# A minibinder on the strands and loop of a sorting domain

The binder covers a patch of beta strands and a neighboring loop on a secretion system C-terminal sorting domain-containing protein from Flavobacteriaceae. This surface offers hydrophobic side chains, accessible backbone and positively charged lysines.

Target sequence: MVDEFIWTDASTLSTENFENTEFSVYPNPASNGFVNITTASNEAINVSVFDVLGKKVLSQTINNRLNVSSLKSGVYILNLNQNGATTTKKLVIK

Starting binder, 66 residues: SEEDEEVIARLAELIREVLKNRSVETAERALKILREYLERYKDSSIAEWIKIYIEIVEDKLEELKQ

Modelled complex:
Amino acid sequence: MVDEFIWTDASTLSTENFENTEFSVYPNPASNGFVNITTASNEAINVSVFDVLGKKVLSQTINNRLNVSSLKSGVYILNLNQNGATTTKKLVIK
Amino acid sequence: SEEDEEVIARLAELIREVLKNRSVETAERALKILREYLERYKDSSIAEWIKIYIEIVEDKLEELKQ
């Protein structure tokens, strides 16, 4: 039996908890300069938008509507964070 | 997490190469790498990001084969 145990004690057992809070993003594709983002909670959502090369191009804290009028048409990646729960979505802007 | 950010940065460089080189071979190699990363990180918060990158490369690959 080959067990090499180097890292574990109670203080080092933290894990990255992924919570997939259900977010709805519409319309997608977006064509009117805004995107609705809804969730089961009424709390604010921290939104980061990245281009496909990983550059952050927009950051807003919203309740339910993201203003994307400054973004060129293309494919983007949304990071949505609410109370520590993070979800990633593809956004297409026409 | 810092590891997740480093993985995304590495994969973003891969996407940059796919878009720059515009070759079937580059896109196919990138797709293989992305699928390996998805398997390794399938339970991580970045799995959705990796899936998006796979879609982008698959779309580019289809375009290049036309």

On the binder's helix 3, E48 meets target T88, W49 rests on target F50 and I77, and I52 lies against target I77, K89 and K90. Y53 and I56 contact target V52, and E55 pairs with target K90. From helix 1, A12 and R16 touch target L53.

All structures are modeled, and every verdict on binding is a prediction drawn from the computed interface, not a measurement. Each design is compared with the baseline, the best binder so far. Residues belong to the binder unless marked as the target's.

## Along helix 3

Q: How does E48N/Y53A compare with the starting binder?

A: It underperforms badly in silico. E48 and Y53 hydrogen-bond to the backbone of target T88 and V52, respectively, and press against those residues. Asparagine shortens the reach at 48, alanine removes the ring and hydroxyl at 53, and no reliable binding arrangement emerges. Either substitution could be responsible.

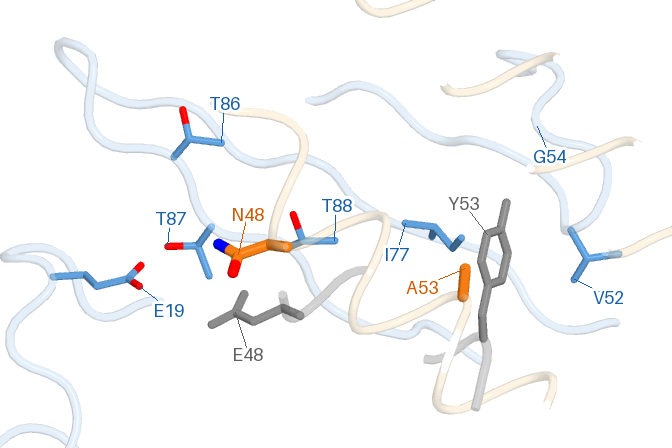
E48N/Y53A near target V52, I77 and T88, with old side chains gray, new ones orange and target residues blue. Only one of the repeated predictions is pictured each time, with dashes for its possible hydrogen bonds; only those that persist from model to model count as bonds in the text.

Q: What does Y53I/E55K do?

A: This design also underperforms by a wide margin, and its placement is uncertain. Isoleucine cannot supply tyrosine's hydrogen bond to target V52. Lysine replaces the salt-bridge partner of target K90 with a like charge, which probably repels it.

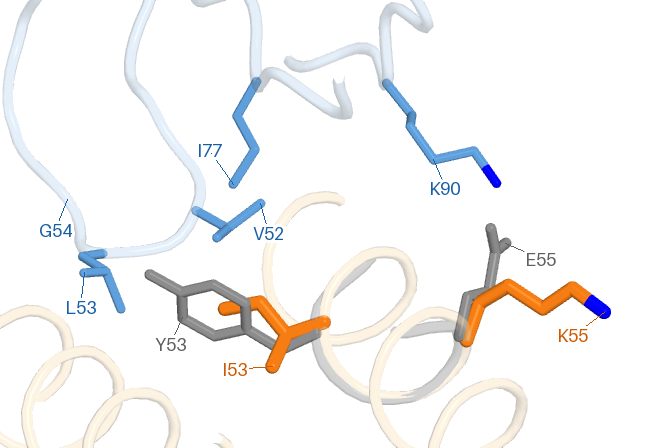
Y53I/E55K laid onto the baseline pose, beside target V52 and K90.

Q: How does E48Q/W49R fare?

A: It underperforms in silico. Q48 still hydrogen-bonds to target T88, but R49 contacts target W7 and I77, where tryptophan covers target F50 and I77. The binder shifts, bringing I15 onto target V52 and I56 onto target K90. Charged arginine plausibly suits this hydrophobic patch less well than an aromatic ring, though it is not tested alone.

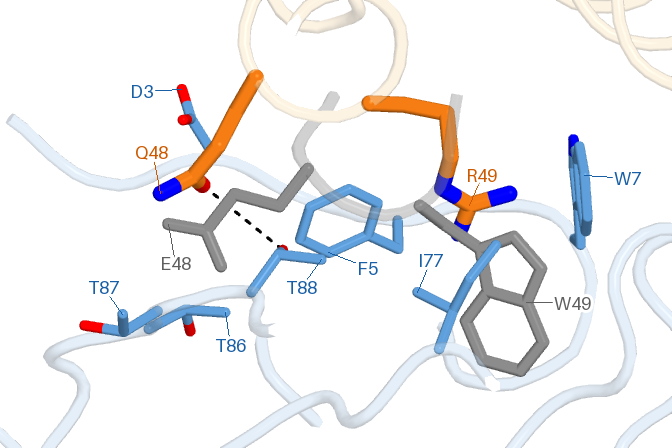
E48Q/W49R with target W7, I77 and T88.

Q: What follows from S1T/E55Q?

A: The design underperforms the baseline and cannot be placed with confidence. S1, at the chain's tip, has no stable target contact, whereas E55 forms a salt bridge with target K90. Glutamine keeps the length but loses the charge, making it the likelier cause.

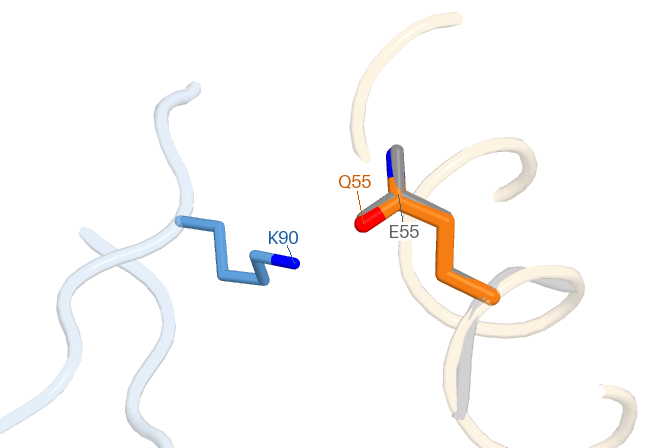
E55Q overlaid on the baseline pose, next to target K90.

Q: Where does D4L/I52Q/E55D stand?

A: It roughly ties the baseline in silico and is not carried forward. Q52 keeps isoleucine's contacts with target I77 and K89 and adds hydrogen bonds to the backbone of target T88 and K90. D55 preserves the salt bridge and also leans on target K90, while position 4 in helix 1 stays out of contact. E5 and I8 reach target W7, and I15 meets target V52, yet these additions bring no net gain.

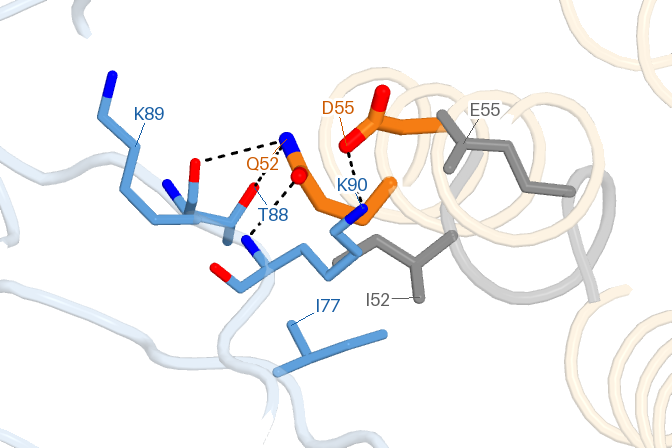
I52Q/E55D against target I77, T88, K89 and K90.

Q: What is the effect of I52E/Y53N?

A: It underperforms severely, with no dependable pose. Glutamate puts a charge where isoleucine covers hydrophobic target I77, which may be costly despite the nearby lysines. Asparagine is probably too short to replace tyrosine's backbone bond to target V52.

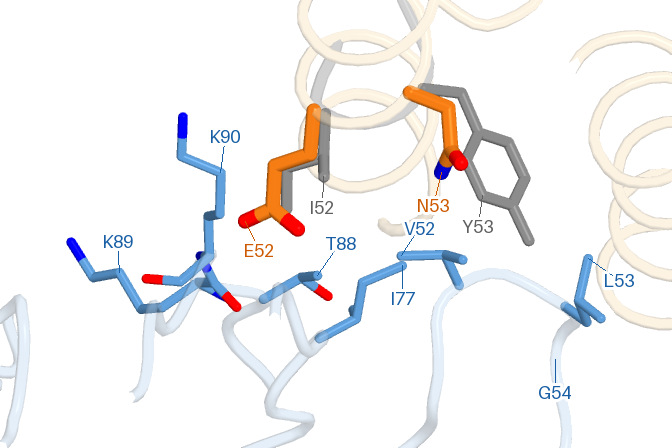
I52E/Y53N laid onto the baseline pose, near target V52, I77 and K90.

## Around the target's V52 and L53

Q: How does I15L/I52Y/Y53I perform?

A: In silico it underperforms greatly, and its position is unresolved. In the baseline, I15 on helix 1 only grazes target V52 and L53, and leucine is a mild change. Tyrosine at 52 may crowd the target's strands, while isoleucine at 53 gives up the hydrogen bond to target V52. Their effects cannot be separated.

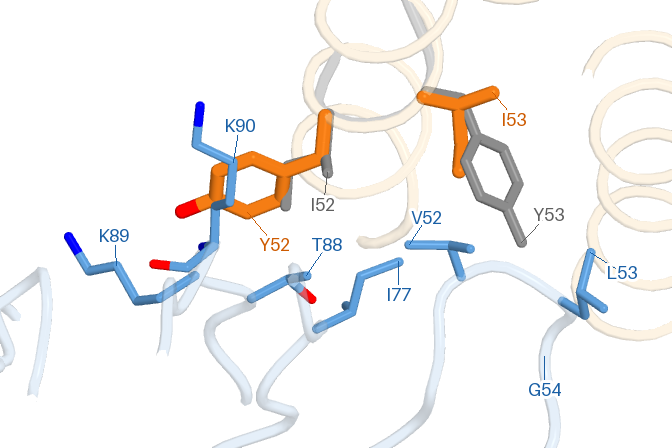
I52Y/Y53I overlaid on the baseline pose, with target V52, I77 and K89.

Q: And S45F/Y53I?

A: This pair underperforms heavily, without a trustworthy pose. S45, early in helix 3, merely brushes target T88, though a bulky phenylalanine there could interfere. Every design so far that replaces Y53 does much worse, which suggests that its ring and hydroxyl matter at target V52, although it never changes alone.

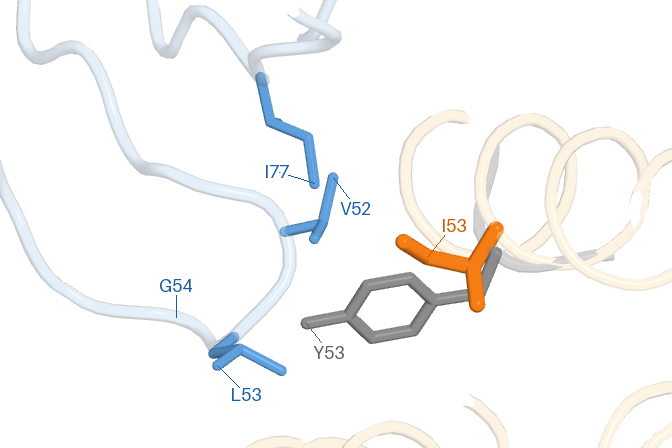
Y53I laid onto the baseline pose, beside target V52, L53, G54 and I77.

Q: What happens with I15R/S45G?

A: It underperforms sharply in silico, and no clear docking emerges. Arginine brings a long, charged side chain to where isoleucine skims the hydrophobic target V52 and L53. Glycine removes little contact with target T88 but may loosen helix 3.

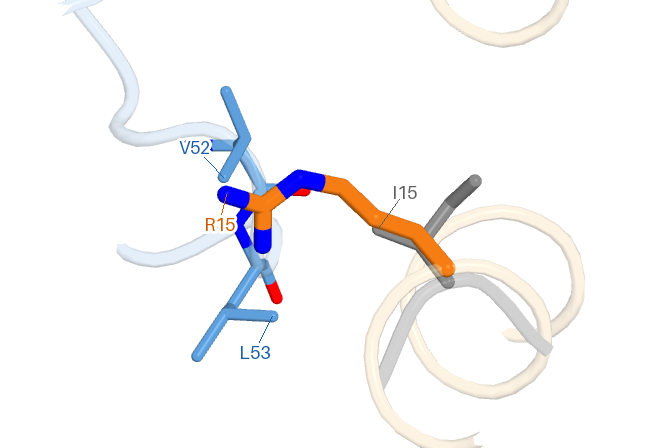
I15R overlaid on the baseline pose, near target V52 and L53.

## Facing the target's T88 and K90

Q: How does I46V/E48Q compare?

A: It outperforms the starting binder in silico, and both substitutions enter the baseline. Position 46 on helix 3 has no lasting target contact before or after. Q48 keeps glutamate's packing and backbone hydrogen bond at target T88, so that contact appears not to need a charge. I15 also settles against target V52, but the contacts do not reveal which substitution helps.

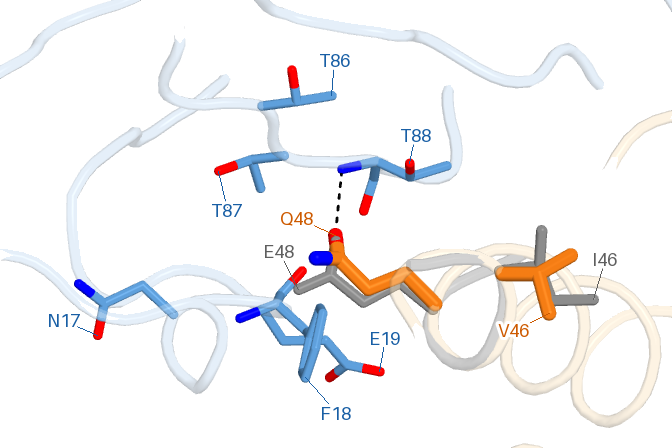
I46V/E48Q near target N17, T87 and T88, with the old binder laid onto the new pose.

Q: What does I52V/E55D do?

A: It outperforms the baseline by a large margin in silico, and both substitutions are kept. The smaller valine retains isoleucine's contacts with target I77, T88, K89 and K90. Aspartate holds the salt bridge and adds packing against target K90, while W49 gains target G54 and I56 gains target K90. Shorter side chains may let the helix sit more snugly. E55D also appears in the earlier tie, so any benefit seems to depend on the accompanying changes.

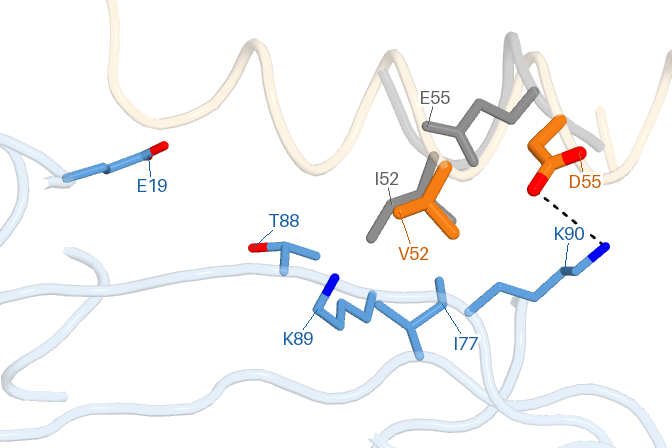
I52V/E55D with target I77, T88, K89 and K90.

## Helix 1 and the flanks of the interface

Q: How does E5A/I15R fare?

A: The design underperforms drastically and has no reliable pose. E5 makes no consistent target contact in the baseline, whereas I15 now rests on target V52. As with I15R/S45G, a charge at this hydrophobic contact is the likely problem.

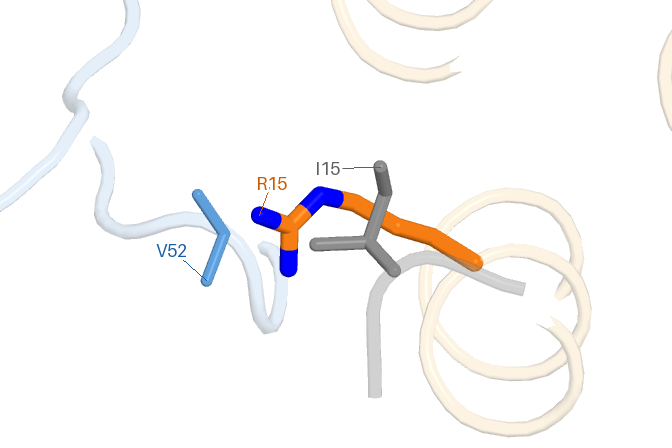
I15R beside target V52.

Q: What comes of A12I/K42R?

A: It performs on a par with the baseline in silico and is set aside. Isoleucine touches target L53 just as alanine does, and loop position 42 remains off the interface. W49 trades contact with target G54 for target T88.

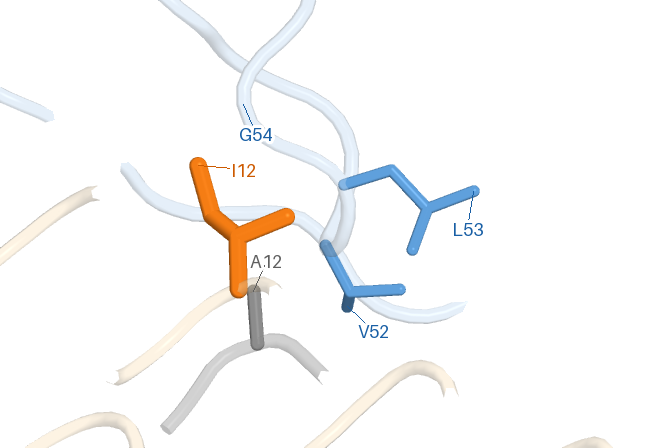
A12I near target V52, L53 and G54.

Q: Where does A12I/I15R/S45P land?

A: It underperforms by a long way, leaving the pose uncertain. In the baseline, A12 touches target L53, I15 touches target V52, and S45 has no steady partner. A12I is tolerated in the previous design, so suspicion falls again on I15R, although this design alone cannot clear the proline.

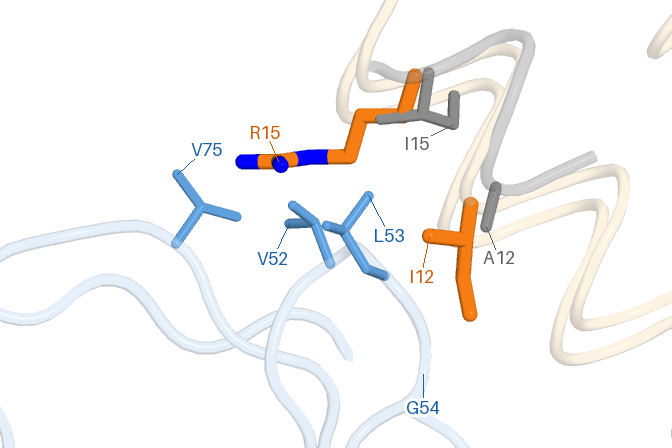
A12I/I15R laid onto the baseline pose, with target V52, L53 and V75.

Q: What is the result of R16Y/D55Y?

A: In silico it underperforms severely, with no convincing placement. R16 lies against target L53, and D55 is paired with target K90. Tyrosine at 55 removes the negative charge and adds bulk, a plausible cause, though the new ring at 16 may contribute.

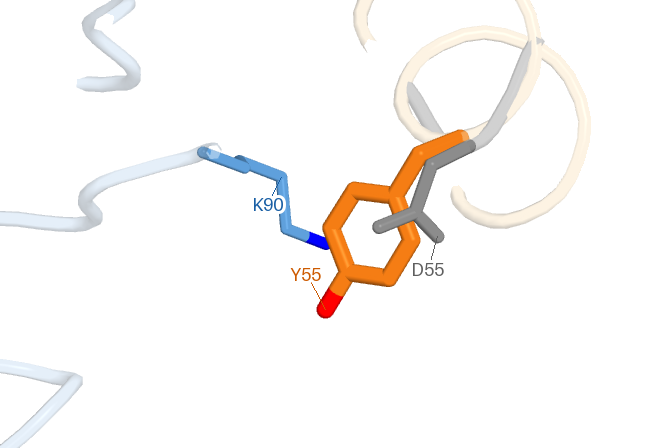
D55Y overlaid on the baseline pose, next to target K90.

Q: How does A12I/D43H/S45P perform?

A: It outperforms the baseline in silico, and all three substitutions are kept. Unlike serine, P45 nestles against target L13, S14 and T15. I12 keeps alanine's contact with target L53 and adds target W7, while loop position 43 stays out of contact. The binder shifts: I8 and W49 reach target I6, and W49 leaves target G54 and hydrogen-bonds to the backbone of target T12. Proline often suits a helix's first turn, and the broader hydrophobic contact may explain the gain, but no single substitution can be credited.

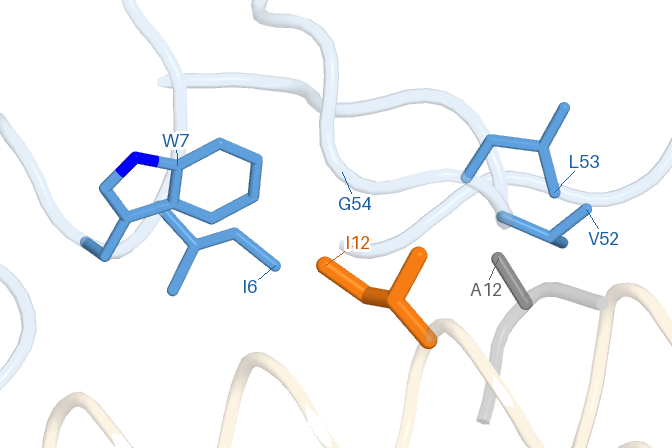
A12I with target I6, W7 and L53.

## The whole interface

The best design overall carries A12I/D43H/S45P/I46V/E48Q/I52V/E55D and far outperforms the starting binder in silico, with a confidently modeled interface.

Final sequence: SEEDEEVIARLIELIREVLKNRSVETAERALKILREYLERYKHSPVAQWIKVYIDIVEDKLEELKQ

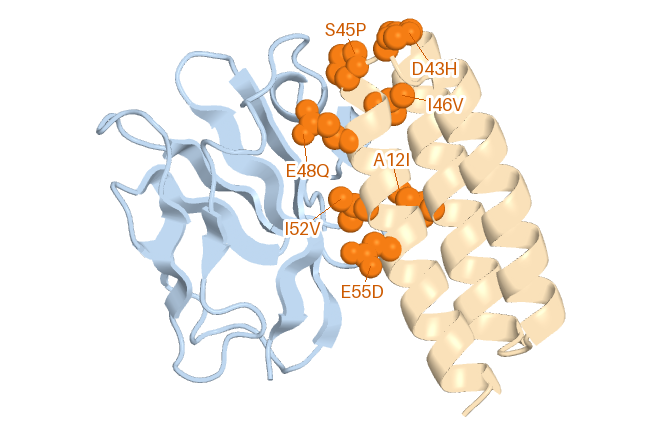
The whole final complex, with the target pale blue, the binder pale orange and side chains that differ from the start as orange spheres.

The predictions favor a helix 3 with aromatic side chains at 49 and 53. W49 covers target F50 and I77 and bonds to the backbone of target T12, while Y53 bonds to the backbone of target V52. Compact hydrophobic residues, V52 and I56, fit against the strands around target I77. At the polar edges, Q48 hydrogen-bonds to target N17 and T86 through T88, and the short, acidic D55 joins D59 in pairing with target K90.

On helix 1, the predictions favor hydrophobic side chains at 8, 12 and 15, facing target I6, W7, V52 and L53, together with proline at 45 of helix 3 against target L13 through T15. They disfavor designs that replace Y53, remove the negative charge at 55, or put arginine at 15 or 49, though each of these lessons rests on substitutions made in combination.